Reading a minibinder's interface with a Nudix hydrolase domain

The starting design is a 70-residue minibinder modelled against a Nudix hydrolase domain-containing protein from the Patescibacteria group.

Target sequence: MKPVKNIEIILRAIIVNSDKILLCVSNDQPPIHYLPGGHLEYGETLEECLKREIKEEVGAVVKTSRFMETFENFFKWRGENHHEINLLYEVTLKTVNPEKIKCQESHISITWLAVSAIPKSRLLPASIHQYLIKYFNH

Starting binder sequence: QRIDEANLSPAERQRLRQRRERAREYRLRLLQQAVDDNRDDPAIAAFLAQLPGGPTAEDYQRAYEILARQ

Predicted structure:
């Protein structure tokens, strides 16, 4: 199948509570960590996408969001070239009890990782990992 | 709190399944990128050299496991 040359827009949420960051955790062995979020779909605003993804993955309602940074990523996947734009948002949730937050997806889980543990974590992609290390060490 | 598919229209259920499939593929793409960033690691290079048709998604998972043990 010939590649379709699309630019993927992906929103990612930085959610911090009590010096812990909320991460998605894969079922891989060993697991990987990544920020909750996902692809912008045609016809939704950035805010709508962020709210939808957080509800689906985290089971929570977004209270506030603030744009932080953009990262581009170019790579090959299954013989096709890909171009991603990742939009990073600081997000707060209406829920104040993190123990009540449950993942809505059967193939992933969520966890609260101490911000101090980010440098040693398996957080991906590397560009976001490095950004978070710098952001929280300031 | 899980999303209850029984309360969704057929169109809504299809969109949810597509998003889940895309999220799964995104995770596999993250594993590949981690492996590709470390192709100079001798264990990674040796493993990939044994795959004449190129790595499958499962091969990237195995390469990631090798990398994580380093």
């Amino acid at each position: 199948m010939k590649p379709v040359k699309n630019i993927e827009i992906i929103l990612r949420a930085i959610i911090v509570n009590s010096d812990k960051i909320l991460l998605c955790v894969s079922n891989d062995q060993p697991p990987i960590h990544y920020l909750p979020g996902g692809h912008l779909e045609y016809g939704e605003t950035l805010e709508e996408c962020l709210k939808r993804e957080i509800k689906e993955e985290v089971g929570a309602v977004v209270k506030t969001s603030r744009f932080m940074e953009t990262f581009e990523n170019f790579f090959k996947w299954r013989g096709e070239n890909h171009h991603e734009i990742n939009l990073l948002y600081e997000v707060t949730l209406k829920t104040v009890n993190p123990e009540k937050i449950k993942c809505q997806e059967s193939h992933i889980s969520i966890t609260w990782l101490a911000v101090s543990a980010i440098p040693k974590s398996r957080l991906l992609p590397a560009s976001i990992h490095q950004y978070l290390i710098k952001y929280f060490n300031h | 709190q899980r999303i209850d598919e029984a309360n969704l229209s057929p169109a809504e259920r299809q969109r949810l399944r597509q998003r889940r499939e895309r999220a799964r593929e995104y995770r596999l793409r993250l594993l590949q990128q981690a492996v590709d960033d470390n192709r100079d690691d001798p264990a990674i290079a040796a493993f990939l050299a044994q795959l004449p048709g190129g790595p499958t998604a499962e091969d990237y998972q195995r390469a990631y496991e090798i990398l994580a043990r380093q």

Every structure and change in binding described here is computed, not measured.

The binder's first helix makes most of the contacts. It runs from the target's acidic Glu41 and Glu56 to the aromatic Phe75 and Trp77 and the nonpolar Ile32, Leu124 and Pro125. The binder's N-terminal loop hydrogen-bonds to the target's Gln104, and its third helix rests against the target's Pro30.

Each candidate is compared with the parent sequence, meaning the best design so far, and its substitutions are carried forward only if it improves on that parent. All substitutions are in the binder.

Candidate 1. Q: What is the predicted binding outcome of R19E with D37W? A: A reduction. In the first helix, the binder's Arg19 forms salt bridges with the target's Glu41 and Glu56, while its Asp37 only grazes the target's Ala126. The candidate has no reliable pose, so its contacts cannot be read. Placing glutamate among acidic residues is a plausible cause, but the bulky tryptophan may contribute.

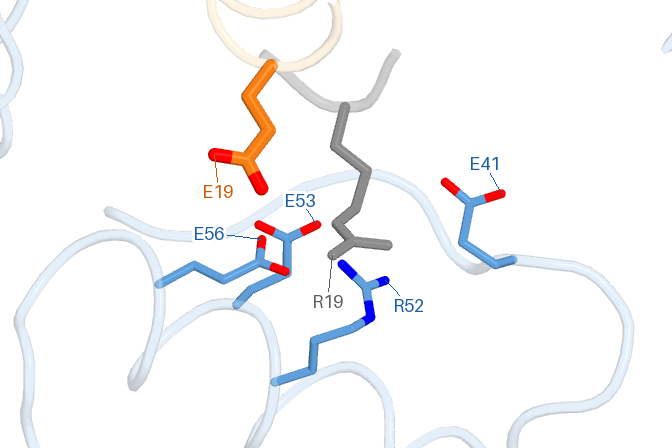
R19E is shown with the target's Glu41, Arg52, Glu53 and Glu56, with the old side chain gray, the new one orange and target residues blue. Throughout, dashed lines are the polar contacts of just the one model drawn; only those that persist from model to model count as bonds in the text.

Candidate 2. Q: Could you tell me whether the A68L variant is predicted to lose or gain affinity relative to the parent sequence? A: It gains predicted affinity. In the third helix, Ala68 touches the target's Pro30 and makes a backbone hydrogen bond to its Arg122. Leucine gives up that bond but packs against both residues, and the binder's Tyr64 now reaches the target's Leu124. The larger nonpolar side chain probably fills this edge better. A68L joins the parent sequence.

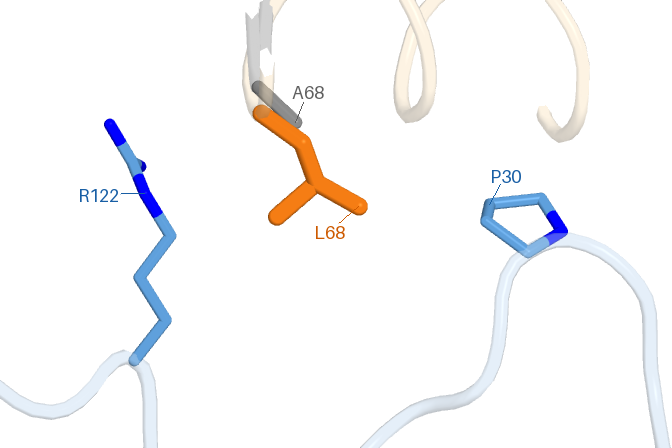
A68L is shown with the target's Pro30 and Arg122.

Candidate 3. Q: Is the variant with Q1M, R24K and L28F predicted to be the better binder? A: No, it is predicted to be comparable. The binder's first residue only brushes the target before and after, and neither arginine nor lysine at 24 makes a lasting contact. Phe28 lies against the target's Trp77 as Leu28 does, so the aromatic ring has no evident advantage in this combination.

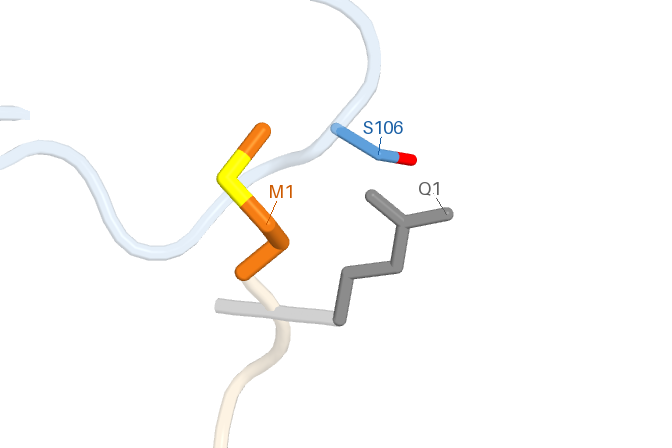
Q1M is shown with the target's Ser106.

Candidate 4. Q: Should I expect A57V to leave binding intact, or change it? A: Expect a change for the better. Ala57, in the third helix, has no persistent target contact, and valine just skims the target's Trp77 and Arg78. Elsewhere, the binder's Tyr26 switches its hydrogen bond from the target's Arg12 to Asn86. Valine may subtly reseat the helices, but such light contact does not clearly explain the gain. A57V is carried forward.

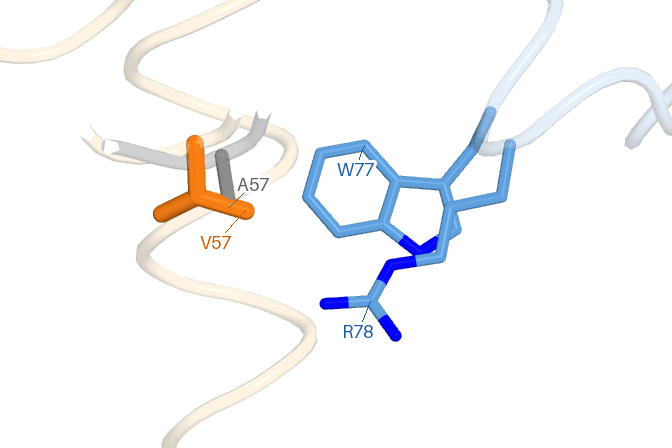
A57V is shown with the target's Trp77 and Arg78.

Candidate 5. Q: Would the Y64R variant be predicted to bind better or worse than the parent sequence? A: Far worse. The binder's Tyr64 spreads its third-helix ring over the target's Pro30, Ile32 and Leu124. Arginine adds a hydrogen bond to the target's Arg122 backbone but loses Ile32, as do the binder's Arg27 and Leu30. A flexible, charged side chain seems a poor replacement for a ring on this nonpolar patch.

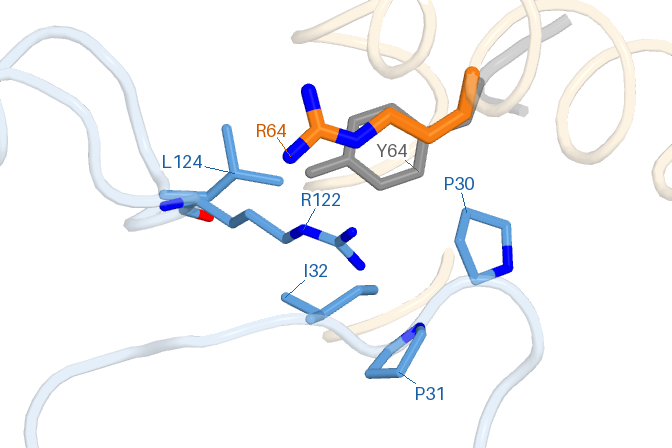
Y64R is shown with the target's Pro30, Pro31, Ile32, Arg122 and Leu124.

Candidate 6. Q: Does R19H weaken predicted binding? A: Yes, it does. The binder's Arg19 bridges to the target's Glu41 and Glu56, despite lying near the like-charged Arg52. Histidine, shorter and mostly neutral, makes only a hydrogen bond to Glu56. This lone substitution suggests that arginine's reach and charge outweigh any repulsion.

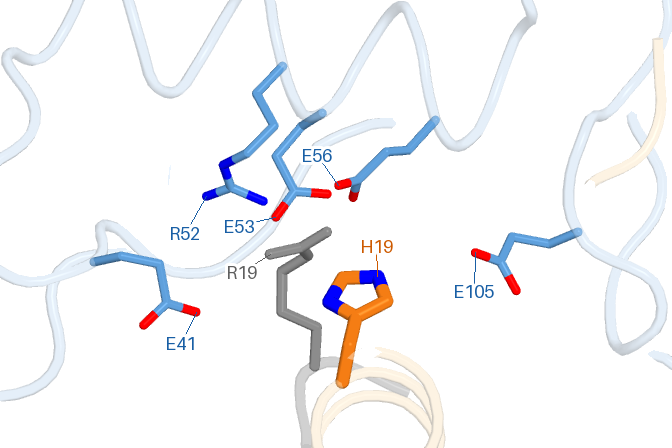
R19H is shown with the target's Glu41, Arg52, Glu53, Glu56 and Glu105.

Candidate 7. Q: What is the predicted binding outcome of R19L, R29W and L30I together? A: A large reduction. In the parent's first helix, Arg19 pairs with the target's Glu41 and Glu56, Arg29 with its Glu8 and Glu84, and Leu30 sits in the patch around its Ile32. The candidate finds no dependable placement. Removing both arginines' charges may be responsible, but the three substitutions cannot be separated.

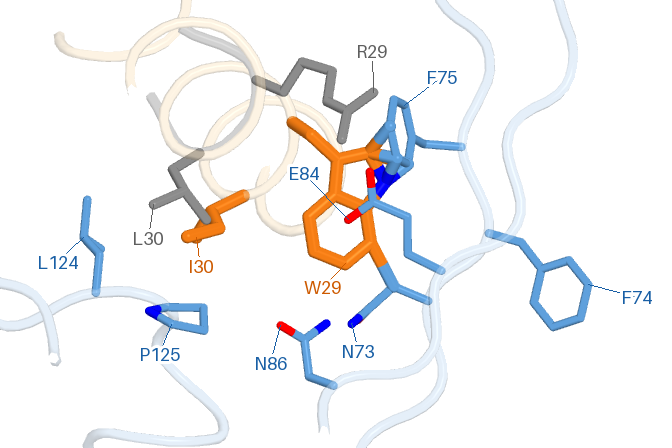
R29W and L30I are shown with target residues including Phe75, Glu84, Leu124 and Pro125.

Candidate 8. Q: Is the D4S variant expected to lose or gain affinity relative to the parent sequence? A: Neither, in the prediction. Position 4 lies in the binder's N-terminal loop, where neither aspartate nor serine holds a contact with the target. That probably explains why the charge makes little difference.

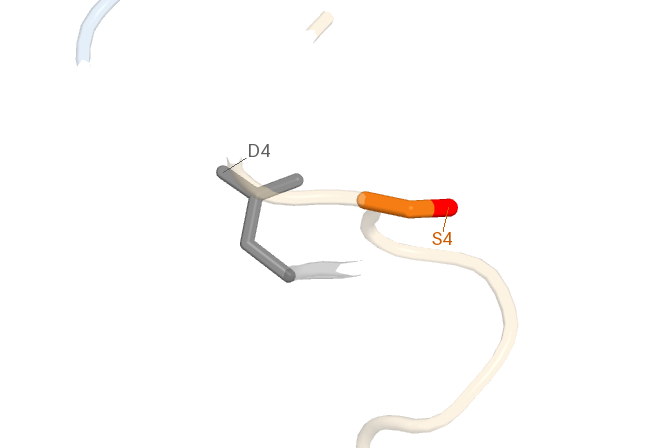
D4S is shown with the old binder laid onto the new pose and no target residue close enough to draw.

Candidate 9. Q: Is the L68A variant predicted to be the better binder? A: No, it is predicted to be worse. Alanine still touches the target's Pro30 but gives up leucine's packing against Arg122. The binder's Arg27 also leaves the target's Ile32. This reversal agrees with candidate 2 and supports the value of nonpolar bulk at 68.

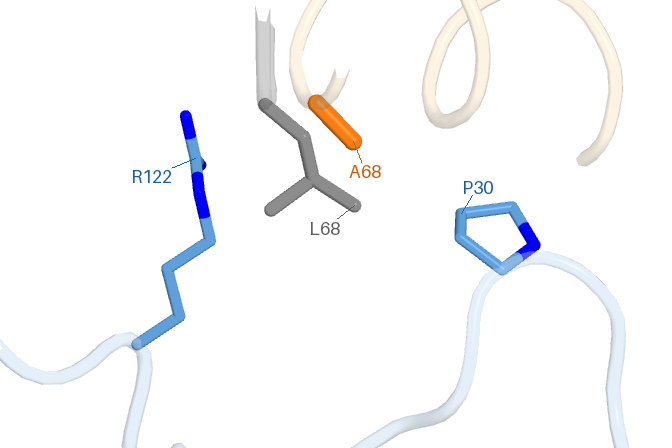
L68A is shown with the target's Pro30 and Arg122.

Candidate 10. Q: Should I expect R27Q, E65L and L67Q to leave binding intact, or change it? A: Expect them to leave it intact. In the first helix, Gln27 loses arginine's salt bridge to the target's Asp28 but hydrogen-bonds to its Tyr34. In the third, Leu65 meets the target's Pro30 as glutamate does, and position 67 stays out of steady contact. Gains and losses may cancel.

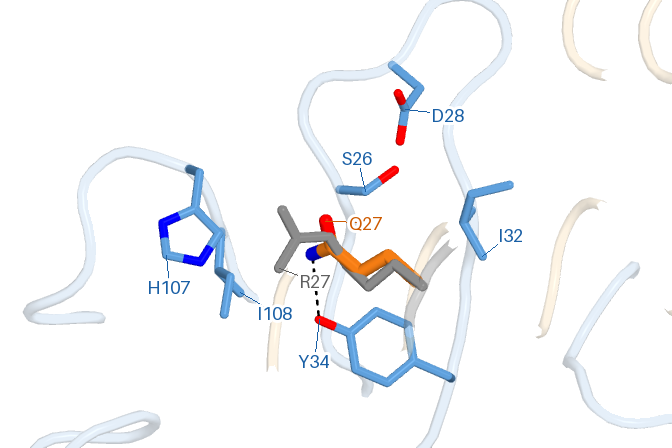
R27Q is shown with target residues including Ser26, Asp28, Ile32 and Tyr34.

Candidate 11. Q: Would the R22Y variant be predicted to bind better or worse than the parent sequence? A: Worse. From the first helix, Arg22 lies along the target's His39, whereas tyrosine hardly reaches it. The rigid ring probably cannot follow this surface as the flexible arginine does.

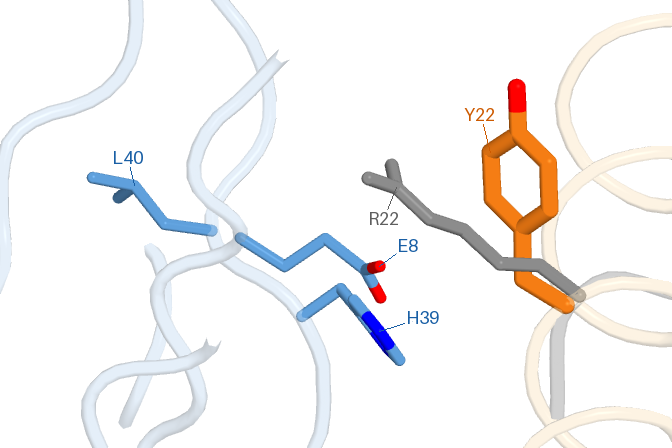
R22Y is shown with the target's Glu8, His39 and Leu40.

Candidate 12. Q: Does combining R19E, L30F and L31F weaken predicted binding? A: Yes, greatly. The substitutions reverse the charge facing the target's Glu41 and Glu56 and enlarge the leucines beside its Pro30 and Ile32. No trustworthy pose emerges. Repulsion and crowding are both plausible, and this candidate cannot distinguish them.

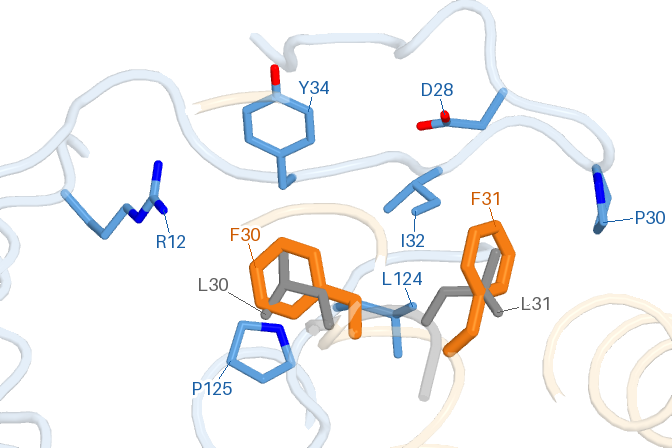
L30F and L31F are shown with target residues including Pro30, Ile32, Tyr34 and Leu124.

Candidate 13. Q: What is the predicted binding outcome of R29Q with L30I? A: An improvement. The binder's Gln29 remains against the target's Phe75 and Trp77, without arginine's salt bridges to Glu8 and Glu84. Its Ile30 keeps the target's Ile32, Leu124 and Pro125 but loses Tyr34. Lost contacts do not explain a gain, though a neutral side chain may suit the aromatic surface, or isoleucine may fit more snugly. Both substitutions enter the parent sequence, and neither can be credited alone.

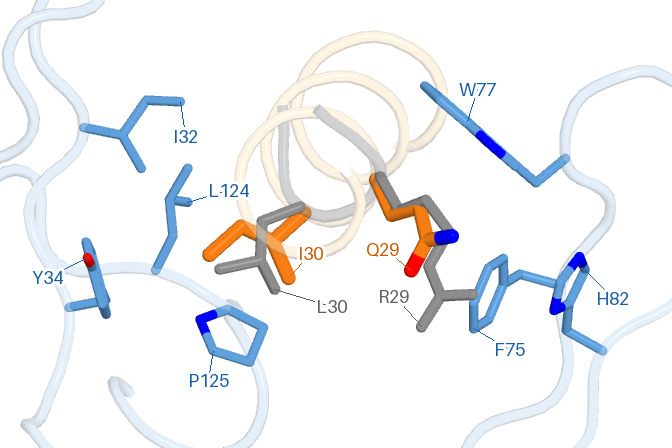
R29Q and L30I are shown with target residues including Ile32, Phe75, Trp77 and Leu124.

Candidate 14. Q: Could you tell me whether the variant with L16Y, D37E and E65A is predicted to lose or gain affinity? A: It gains predicted affinity. In the first helix, Leu16 only grazes the target's Glu105, while tyrosine settles against its Glu56, as the binder's Ile3 now does too. Position 37 still just brushes the target's Ala126, and Ala65 keeps contact with its Pro30. Added packing or the removal of charge beside the proline could each help. All three are carried forward.

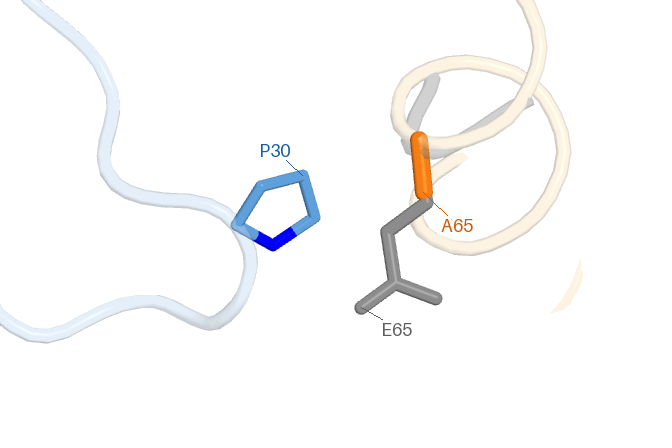
E65A is shown with the target's Pro30.

Candidate 15. Q: Is the L31F variant predicted to be the better binder? A: No, it is predicted to be far worse. The binder's Leu31 rests on the target's Ile32, and phenylalanine additionally touches its Asp28 and Pro30. The broader contact does not itself explain the loss, but the ring may crowd this target loop.

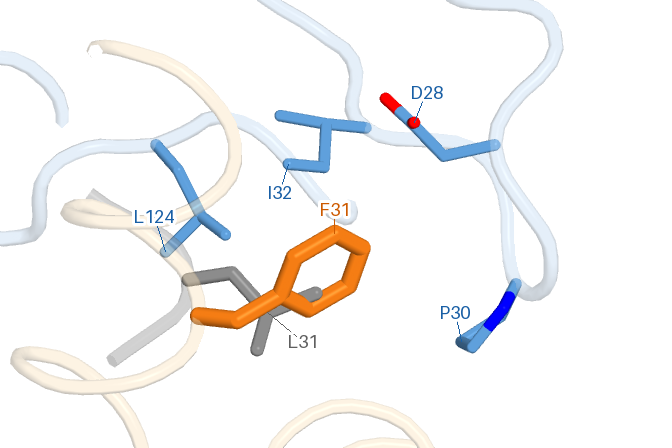
L31F is shown with the target's Asp28, Pro30, Ile32 and Leu124.

Candidate 16. Q: Should I expect I30E with Q33R to leave binding intact, or change it? A: Expect a large change for the worse. The binder's Glu30 loses the target's Ile32 and puts a charge against its Leu124 and Pro125. In the same helix, Arg33 trades glutamine's hydrogen bond to the target's Asn73 for a salt bridge with Glu84. Burying a carboxylate is a likely cost, although the substitution at 33 may share the blame.

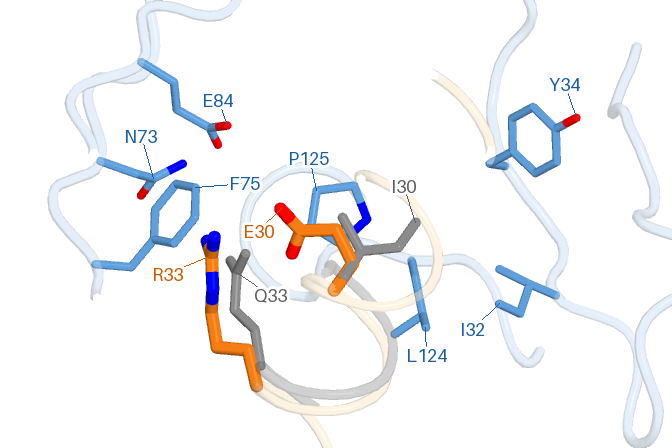
I30E and Q33R are shown with target residues including Ile32, Asn73, Glu84 and Leu124.

Candidate 17. Q: Would the variant with R20Y and I30L be predicted to bind better or worse than the parent sequence? A: Far worse. Tyr20, in the first helix, meets the target's His107 as arginine does, and Leu30 has the same partners as isoleucine. The binder's N-terminal loop does lose contacts with the target's Gln104 and Glu56. The local contacts leave the size of the drop unexplained, and neither substitution is isolated.

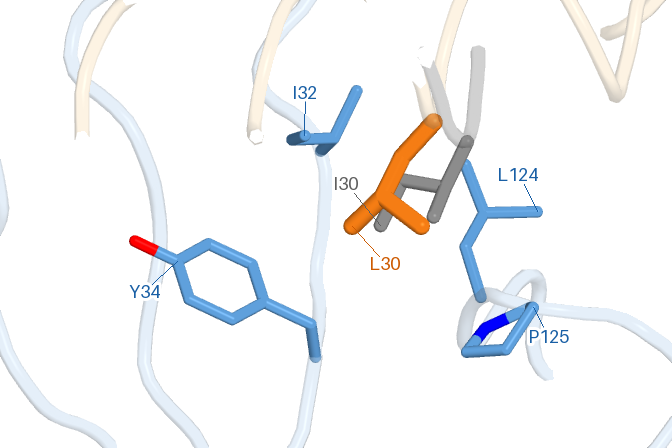
I30L is shown with the target's Ile32, Tyr34, Leu124 and Pro125.

The best design overall is candidate 14, which carries L16Y, R29Q, L30I, D37E, A57V, E65A and A68L. It is predicted to bind far better than the start, with a confidently modelled interface.

Final binder sequence: QRIDEANLSPAERQRYRQRRERAREYRLQILQQAVDENRDDPAIAAFLAQLPGGPTVEDYQRAYAILLRQ

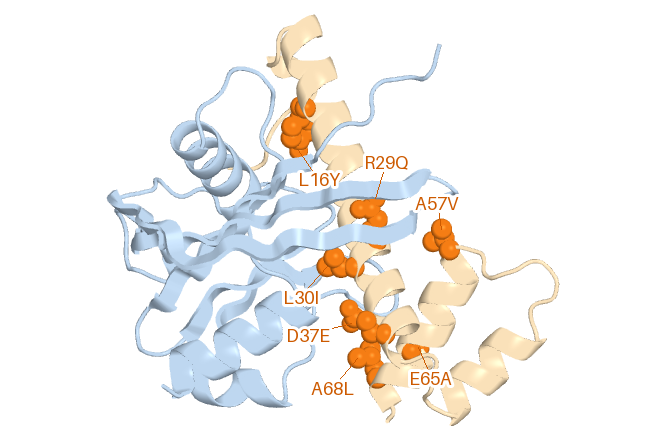
The final complex is shown with the target pale blue, the binder pale orange and the side chains that differ from the start as orange spheres.

The predictions favor a binder that covers the target's nonpolar patch of Pro30, Ile32, Leu124 and Pro125 with well-fitted side chains: tyrosine at 64, leucine at 31 and 68, and an aliphatic residue at 30. They also favor arginine at 19, facing the target's Glu41 and Glu56, and at 22, against its His39. Valine at 57 helps for less obvious reasons.

Around the target's Phe75 and Trp77, the best design uses Leu28 and neutral glutamines at 29, 32 and 33. Gln29 with Ile30, and Tyr16 with Glu37 and Ala65, are supported only as groups. Binder positions 1, 4, 24 and 67 appear tolerant of the substitutions tried.

The predictions argue against removing the positive charge at 19, placing tyrosine at 22 or phenylalanine at 31, shrinking 68, and bringing charge onto the nonpolar patch at 64 or, less certainly, at 30.